Q: What are the two sequences?

A: The target is a mycobacterial protein annotated as "twin-arginine translocation pathway signal", possibly just one domain of it: MAVGCAALMLTCGAGWLKFHDAQQREALMAGPEAVRAATESTIAMLSYSSDTVEGDLLPVRDQLTGDFRDSFTTLVNDVVIPSAREKKTFSTATVPAAASVSADSTHALVLVYVNQTTVIADDPPTDTASSVKVALERIDGRWLVSDFTPI

The starting minibinder is: QHAAPSLLLLYFLVFKRYKELVKEAKSLSEDEMKEAIRRIVEEVFDELGMDDEYAIEMMQDAFVSALRRKRAQ

This is the structural model for those sequences.
């Protein structure tokens, strides 16, 4: 009786410690992983050509989650795609800098600096540079964007 | 460097208010909706400290065109 109880407690304790170590490792890697995800998603959301804008933007919804994904999907379908086609808009974005603001195993905040060049029809290119706070959630092992706010 | 918001961010900020307007403005004429959309765009630009009439008109045009397409369906 006593030996069986002790063996069970050691086995459960070892399993608990292994679980805790995995959680700490995920938390330590959350910052860098979330920064990469925020960078990639920001570039994807802001880069498209009038000729291919549906194929450029609709798949990006898979990198997003929650109410933000739904809003992005509706905004893109109702406003961005038709406007880009009608006005012959081309947009490309780069992220010269991004930094983790906070991160744990399930949530992250990333500061992203974005350069965007937009060309409408035959007009001269327009360049913008902005700072954005990107909120992310980790769902099924993937970092998905849940919010996108100006700073 | 004094950055301005990206075009996508402007779209999102206006879109949030546009969605609420469309839900509650089923009986408004197109002219009334154009004015309401203009007000929404101006509010967003004011909150961001932006004063750019060309950009305001561009945003208004995009959302008015979206509304026309939706009502035509």

All structures and binding effects discussed here are predicted, not measured.

Q: Where does the binder sit?

A: Its first helix lies against a largely nonpolar surface formed by the target's helices and strands, including Leu46, Phe72, Leu75 and Phe148. Its N-terminal loop runs beside target Ala129, and its third helix passes target Val79 and Lys87. Every substitution is in the binder, and the contact partners named are the target's. The parent sequence is the best design so far.

Q: In the third helix, Phe63 rests on Leu75 and Val79. What does F63V do?

A: Predicted affinity falls. Valine keeps no stable contact, probably because it is too short to reach these nonpolar partners.

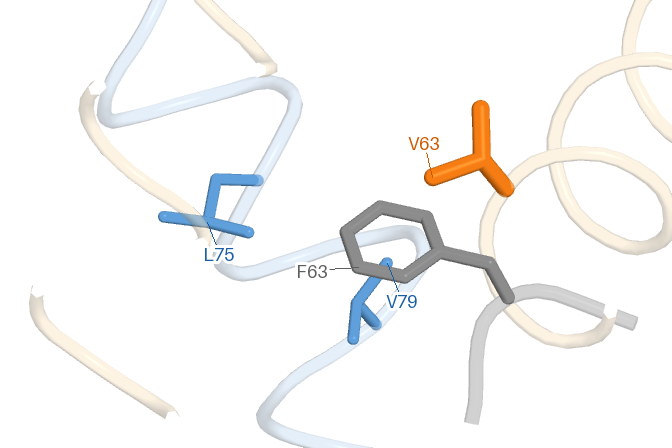
F63V beside target Leu75 and Val79, with the old side chain gray, the new one orange and target residues blue. Dashes in these pictures mark polar contacts in a single prediction; the discussion ignores those that don't recur across predictions.

Q: Ser65, in the same helix, only grazes Glu86. What about S65H?

A: It is predicted to be tolerated. Histidine is just as peripheral, and serine stays.

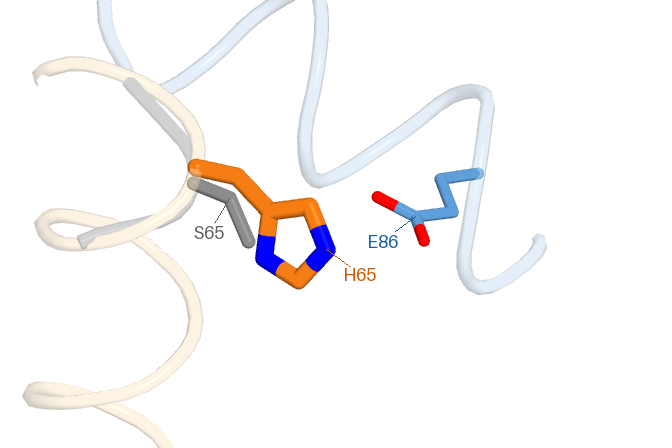
S65H beside target Glu86.

Q: Ala4 brushes Ala129, Tyr11 covers Leu75, Val79 and Val80, Phe12 sits among Phe68, Phe72 and Leu75, and Arg69 hydrogen-bonds to the Asp78 backbone. What follows from A4S, Y11N, F12S and R69H?

A: Predicted binding is greatly reduced, and the binder cannot be placed reliably. Small polar groups at 11 and 12 would leave a greasy surface uncovered, though no substitution is isolated.

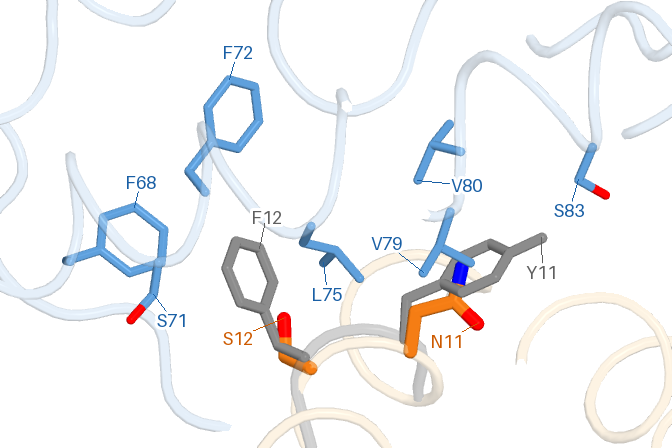
Y11N and F12S near target Phe68, Phe72, Leu75 and Val79.

Q: Ala66, in the third helix, leans on Val79. How does A66N fare?

A: It is expected to reduce affinity. Asparagine still meets Val79, but its amide is probably a poor match for a hydrocarbon neighbor.

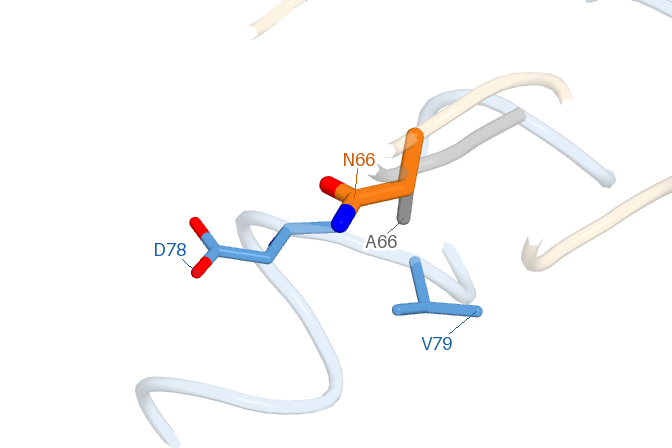
A66N beside target Asp78 and Val79.

Q: Met58, earlier in that helix, hardly reaches Ile120. And M58V?

A: Predicted affinity rises. Valine settles against Ile120, as does binder Tyr54, suggesting that the compact side chain allows a closer fit. M58V enters the parent sequence.

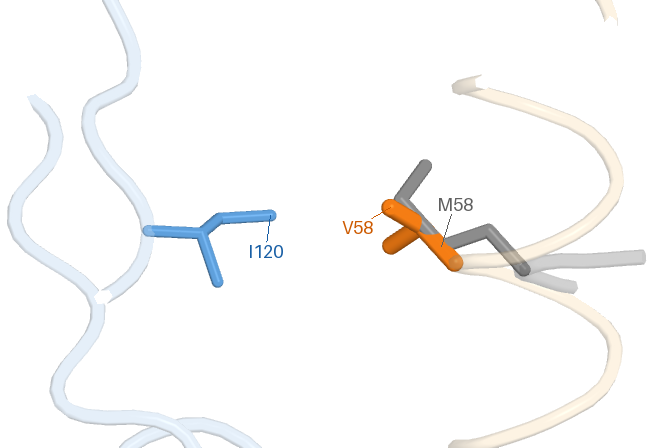
M58V beside target Ile120.

Q: Pro5 skims Thr128, Phe12 lies against Phe68, Phe72 and Leu75, Lys19 is just within reach of Ser71, and Phe63 meets Val79. What about P5M, F12I, K19R and F63W?

A: Together they are predicted to destabilize the complex severely. Met5 finds Pro150, Arg19 bonds to Ser71 and Trp63 covers Leu75 and Val79, but Ile12 touches only Phe148. Branched isoleucine may fit this pocket poorly, and binder Ala4 also loses its backbone bond to Ala129.

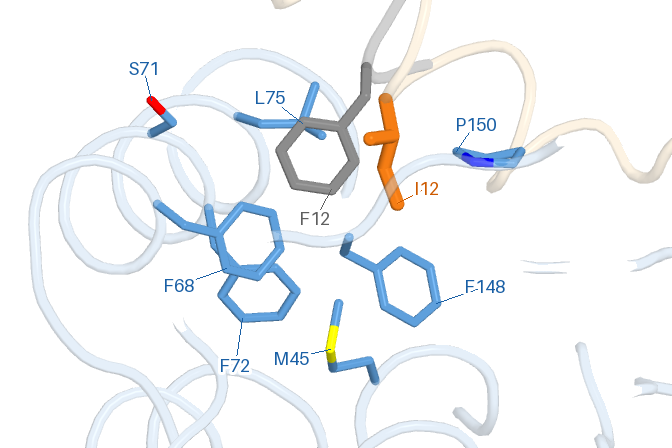
F12I near target Phe68, Phe72, Leu75 and Phe148.

Q: Ala4 pairs backbones with Ala129, Leu8 touches Met45, Leu46 and Phe148, Tyr11 covers Leu75, Val79 and Val80, and the binder's Leu48, in the second helix, has no lasting partner. What do A4G, L8M, Y11F and L48W do?

A: They are expected to enhance affinity, and all join the parent sequence. Gly4 and Phe11 retain the old contacts, Met8 lies against target Leu46, Tyr48 and Val80, and binder Trp48 reaches Pro150 and Ile151. Broader nonpolar burial is a plausible cause, but the credit cannot be divided.

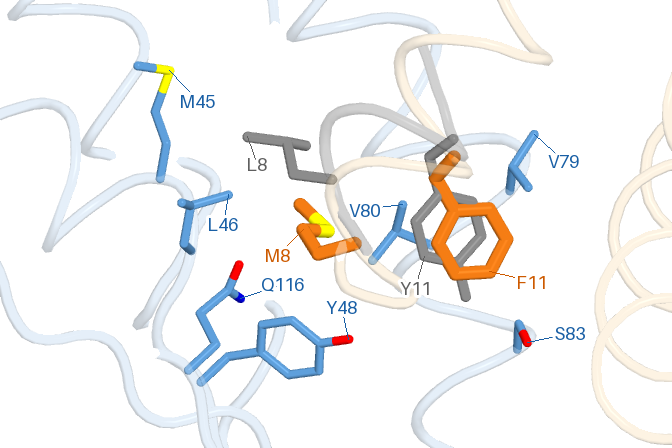
L8M and Y11F near target Leu46, Tyr48, Val79 and Val80.

Q: Ala66 now adjoins both Asp78 and Val79. What happens with A66P?

A: Predicted affinity falls sharply. Proline keeps Asp78 but leaves Val79. Lacking a backbone NH, it probably distorts the third helix.

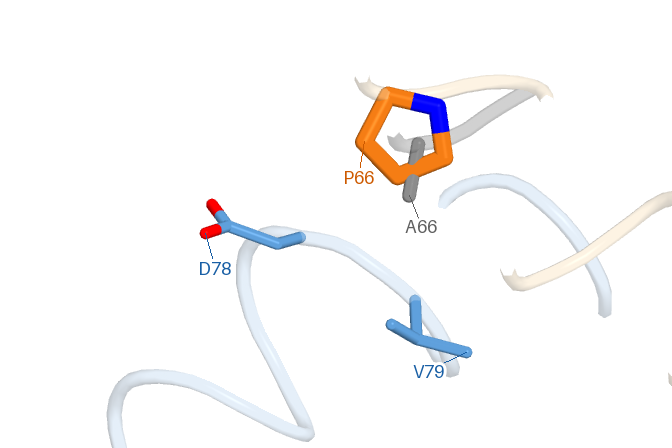
A66P beside target Asp78 and Val79.

Q: Phe12 occupies its pocket, Trp48 covers Pro150 and Ile151, Tyr54 hydrogen-bonds to Asp123, and Phe63 meets Val79. How about F12N, W48Y, Y54F and F63M?

A: The set is predicted to be highly damaging, with no trustworthy binding arrangement. Polar asparagine in the nonpolar pocket is one suspect, and Phe54 also lacks the hydroxyl that bonded to Asp123.

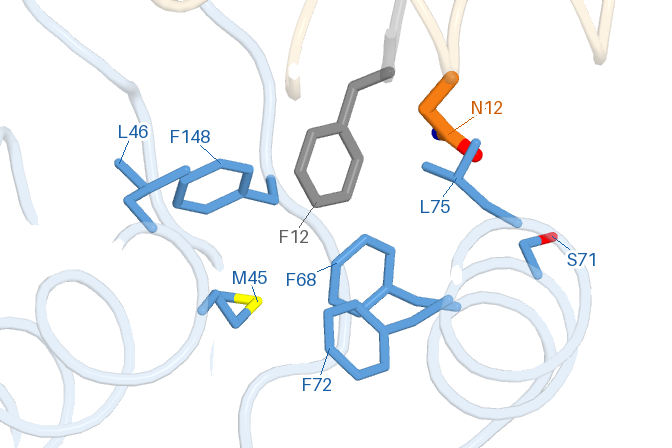
F12N, with the variant laid onto the earlier design's pose, near target Phe68, Phe72, Leu75 and Phe148.

Q: Ala3, in the N-terminal loop, lightly touches Ala129. What does A3P do?

A: Predicted binding is essentially unchanged. Proline makes the same faint contact, and a loop likely accommodates it more easily than a helix does. The parent sequence keeps alanine.

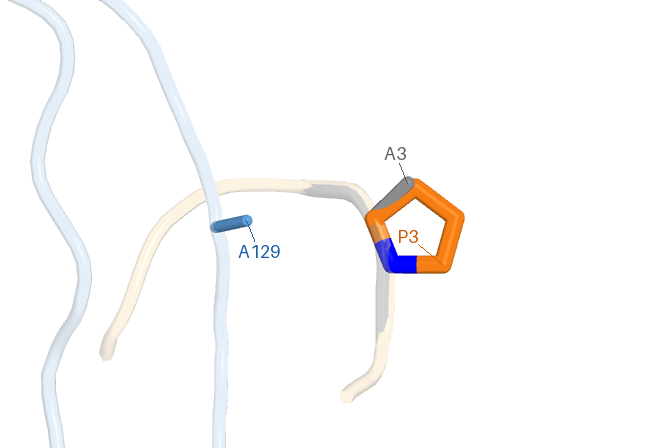
A3P beside target Ala129.

Q: Leu7 rests on Thr118 and Ile120, Ala62 grazes Val79, Ala66 adjoins Asp78 and Val79, and Arg69 holds the Asp78 backbone and Pro82. What of L7A, A62D, A66I and R69Q?

A: They are expected to reduce affinity greatly. Ala7 loses its partners, Gln69 scarcely reaches Asp78, and Asp62 and Ile66 both meet Val79. Lost contacts and a charge against nonpolar surface could each contribute.

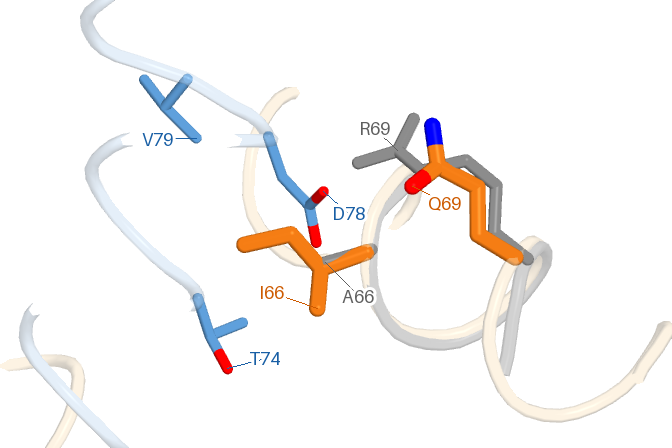
A66I and R69Q, with the old binder laid onto the new pose, near target Thr74, Asp78 and Val79.

Q: His2 pairs backbones with Asp127 and Ala129, Leu7 rests on Thr118 and Ile120, Phe12 fills its pocket, and Tyr54 bonds to Asp123. What about H2L, L7Q, F12H and Y54E?

A: Predicted binding is reduced. Leu2 loses the pairing, Gln7 makes only glancing contacts, and the more polar His12 retains just Phe68. Glu54 probably repels the similarly charged Asp123.

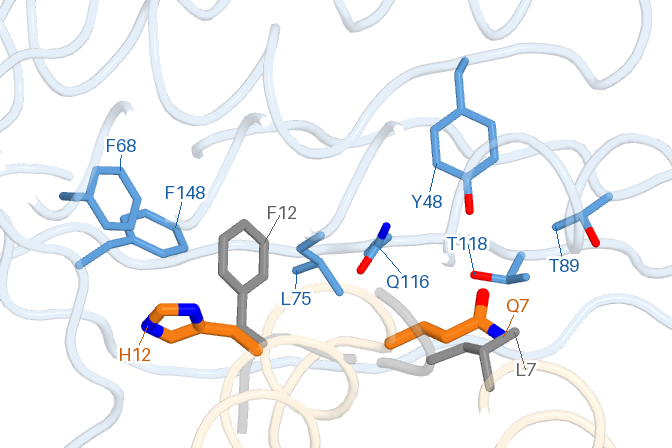
F12H and L7Q near target Phe68, Leu75, Gln116 and Thr118.

Q: Along the first helix, Leu7 meets Ile120, Leu9 touches Leu46, Val132, Phe148 and Pro150, Phe12 sits in its pocket, and Phe15 covers Ser71, Thr74 and Leu75. And L7M, L9M, F12Y and F15G?

A: This variant is predicted to destabilize the complex. Met9 adds Val114 and Ser130, and Tyr12 bonds to the Met45 backbone, but Met7 and Gly15 make little contact. Glycine, which removes a ring and favors helices poorly, may outweigh the gains.

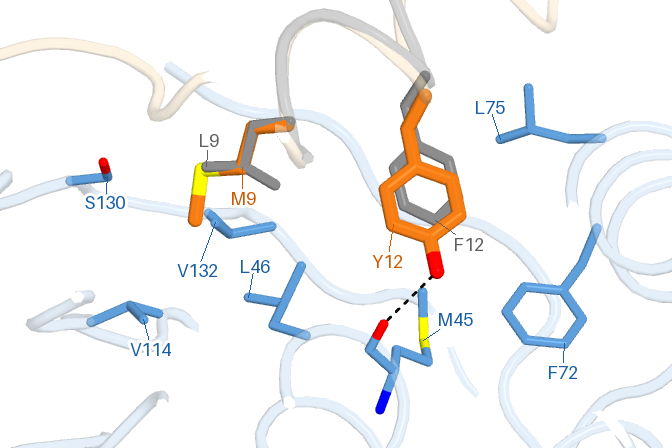
L9M and F12Y near target Met45, Phe72, Val114 and Val132.

Q: Pro5 skims Thr128, Leu9 lies on Val132, Phe148 and Pro150, Lys19 bonds to Ser71, and Ala62 grazes Val79. What do P5W, L9R, K19Y and A62T do?

A: Predicted affinity falls steeply, and the binder shifts. Arg9 moves to Ile151, perhaps because its charge is costly to bury. Tyr19 meets Thr74, while Trp5 and Thr62 add little.

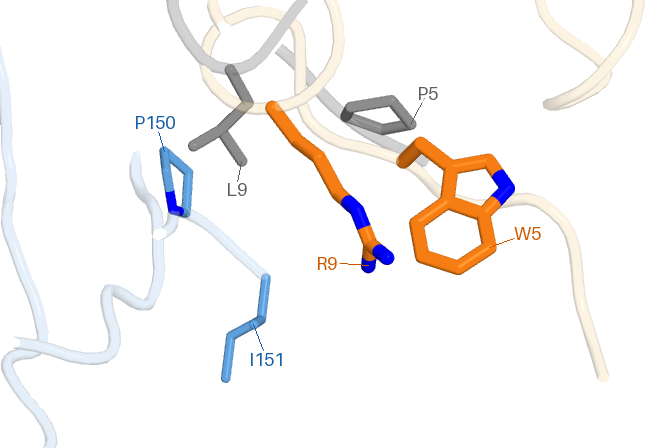
L9R and P5W, with the old binder laid onto the new pose, near target Pro150 and Ile151.

Q: Ala3 brushes Ala129, Leu9 and Phe12 flank Phe148, and Tyr54 bonds to Asp123. What about A3P, L9M, F12M and Y54R?

A: The combination is predicted to be advantageous and becomes the parent sequence. Met9 extends to Val114 and Ser130, and Met12 keeps Phe68, Phe72, Leu75 and Phe148. Arg54 lies on Ile120 and forms a salt bridge with Asp123, despite positive Lys87 nearby. Flexible nonpolar chains and the charge pairing may both help, whereas A3P alone made little difference.

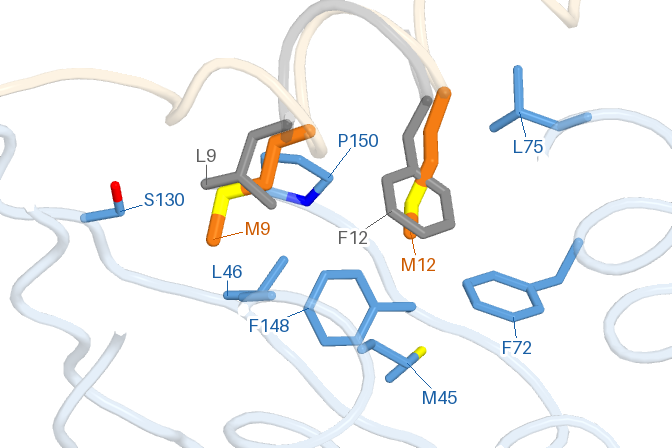
L9M and F12M near target Phe72, Leu75, Ser130 and Phe148.

Q: Phe11 covers Leu75, Val79 and Val80, Leu13 touches Pro150, Phe15 lies over Thr74 and Leu75, and Val58 meets Lys87 and Ile120. How do F11T, L13P, F15Y and V58A fare?

A: Predicted binding is much reduced. Tyr15 gains hydrogen bonds to Thr74 and Asp78, but Thr11 keeps only Leu75, and Pro13 and Ala58 lose contact. Smaller side chains and a mid-helix proline are likely liabilities.

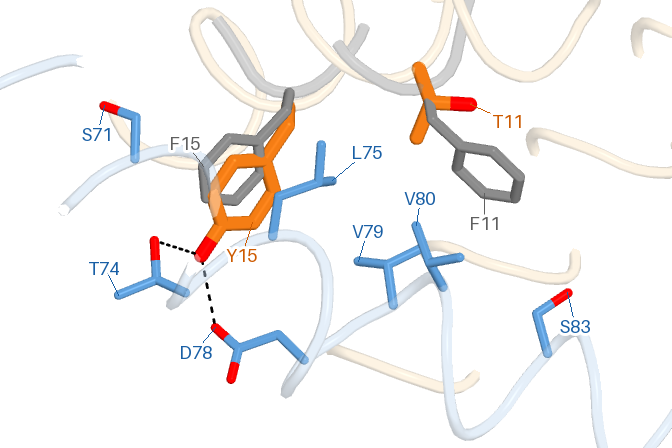
F15Y and F11T near target Thr74, Leu75, Asp78 and Val79.

Q: Met33, in the second helix, has no persistent partner. What does M33I do?

A: Predicted affinity holds about level. Isoleucine also stays clear of the target, and methionine is retained.

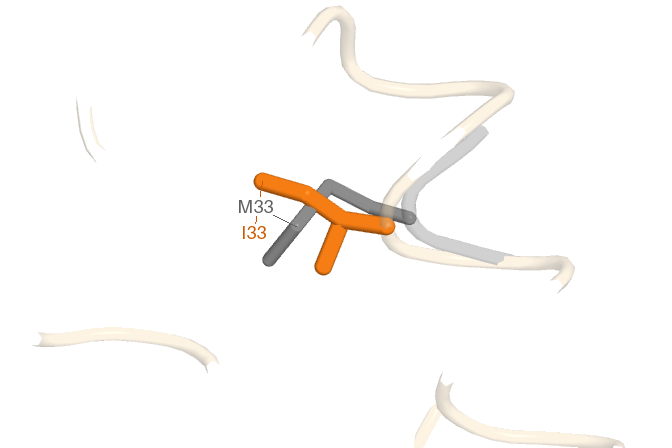
M33I, with no target residue close enough to draw.

Q: Met8 touches Leu46, Tyr48, Leu57 and Val80, Met9 spans Val114 to Pro150, Phe11 covers Leu75, Val79 and Val80, and Arg54 pairs with Asp123. What about restoring the starting residues with M8L, M9L, F11Y and R54Y?

A: This is predicted to be strongly damaging. Leu8 touches only Met45 and Leu46, and Leu9 only Phe148 and Pro150. Tyr11 keeps the same partners, while Tyr54 trades the salt bridge for a hydrogen bond. Methionine's longer reach and arginine's charge may both be missed.

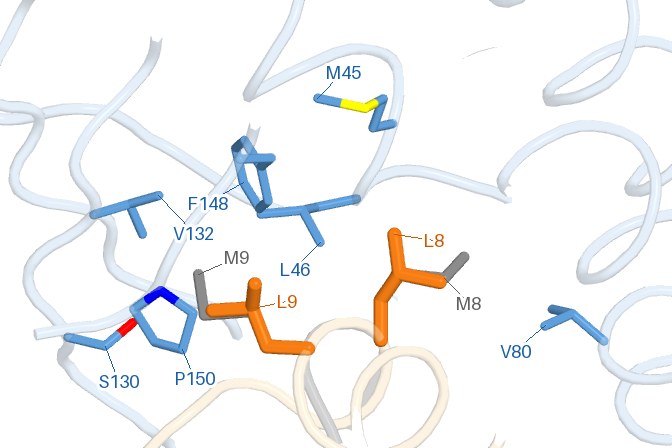
M9L and M8L near target Leu46, Val80, Val132 and Phe148.

Q: Which design is best overall?

A: The one carrying A3P, A4G, L8M, L9M, Y11F, F12M, L48W, Y54R and M58V. Its predicted binding is far better than the start's, and its interface is modelled with confidence: QHPGPSLMMLFMLVFKRYKELVKEAKSLSEDEMKEAIRRIVEEVFDEWGMDDERAIEVMQDAFVSALRRKRAQ

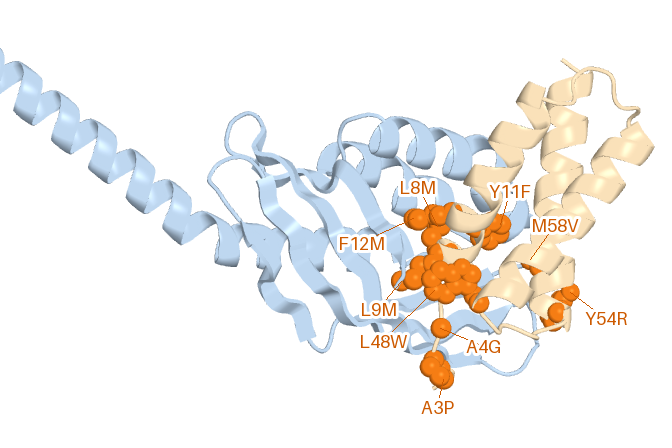
The final complex, with the target pale blue, the binder pale orange and side chains that differ from the start as orange spheres.

Q: What does this target want from a binder?

A: The predictions favor a nonpolar face on the first helix, with methionine at binder positions 8 and 9, methionine or phenylalanine at 12, and aromatic rings at 11 and 15. Around it, they favor backbone pairing from positions 2 and 4 to target Ala129, Trp48 against Pro150 and Ile151, Arg54 facing Asp123, and Arg69 reaching Asp78. Much of this rests on grouped substitutions, while single ones support Val58, Phe63 and Ala66. The predictions disfavor polar or charged groups at 9, 11 and 12, a negative charge facing Asp123, shrinking the aromatic contacts, and proline within the contacting helices.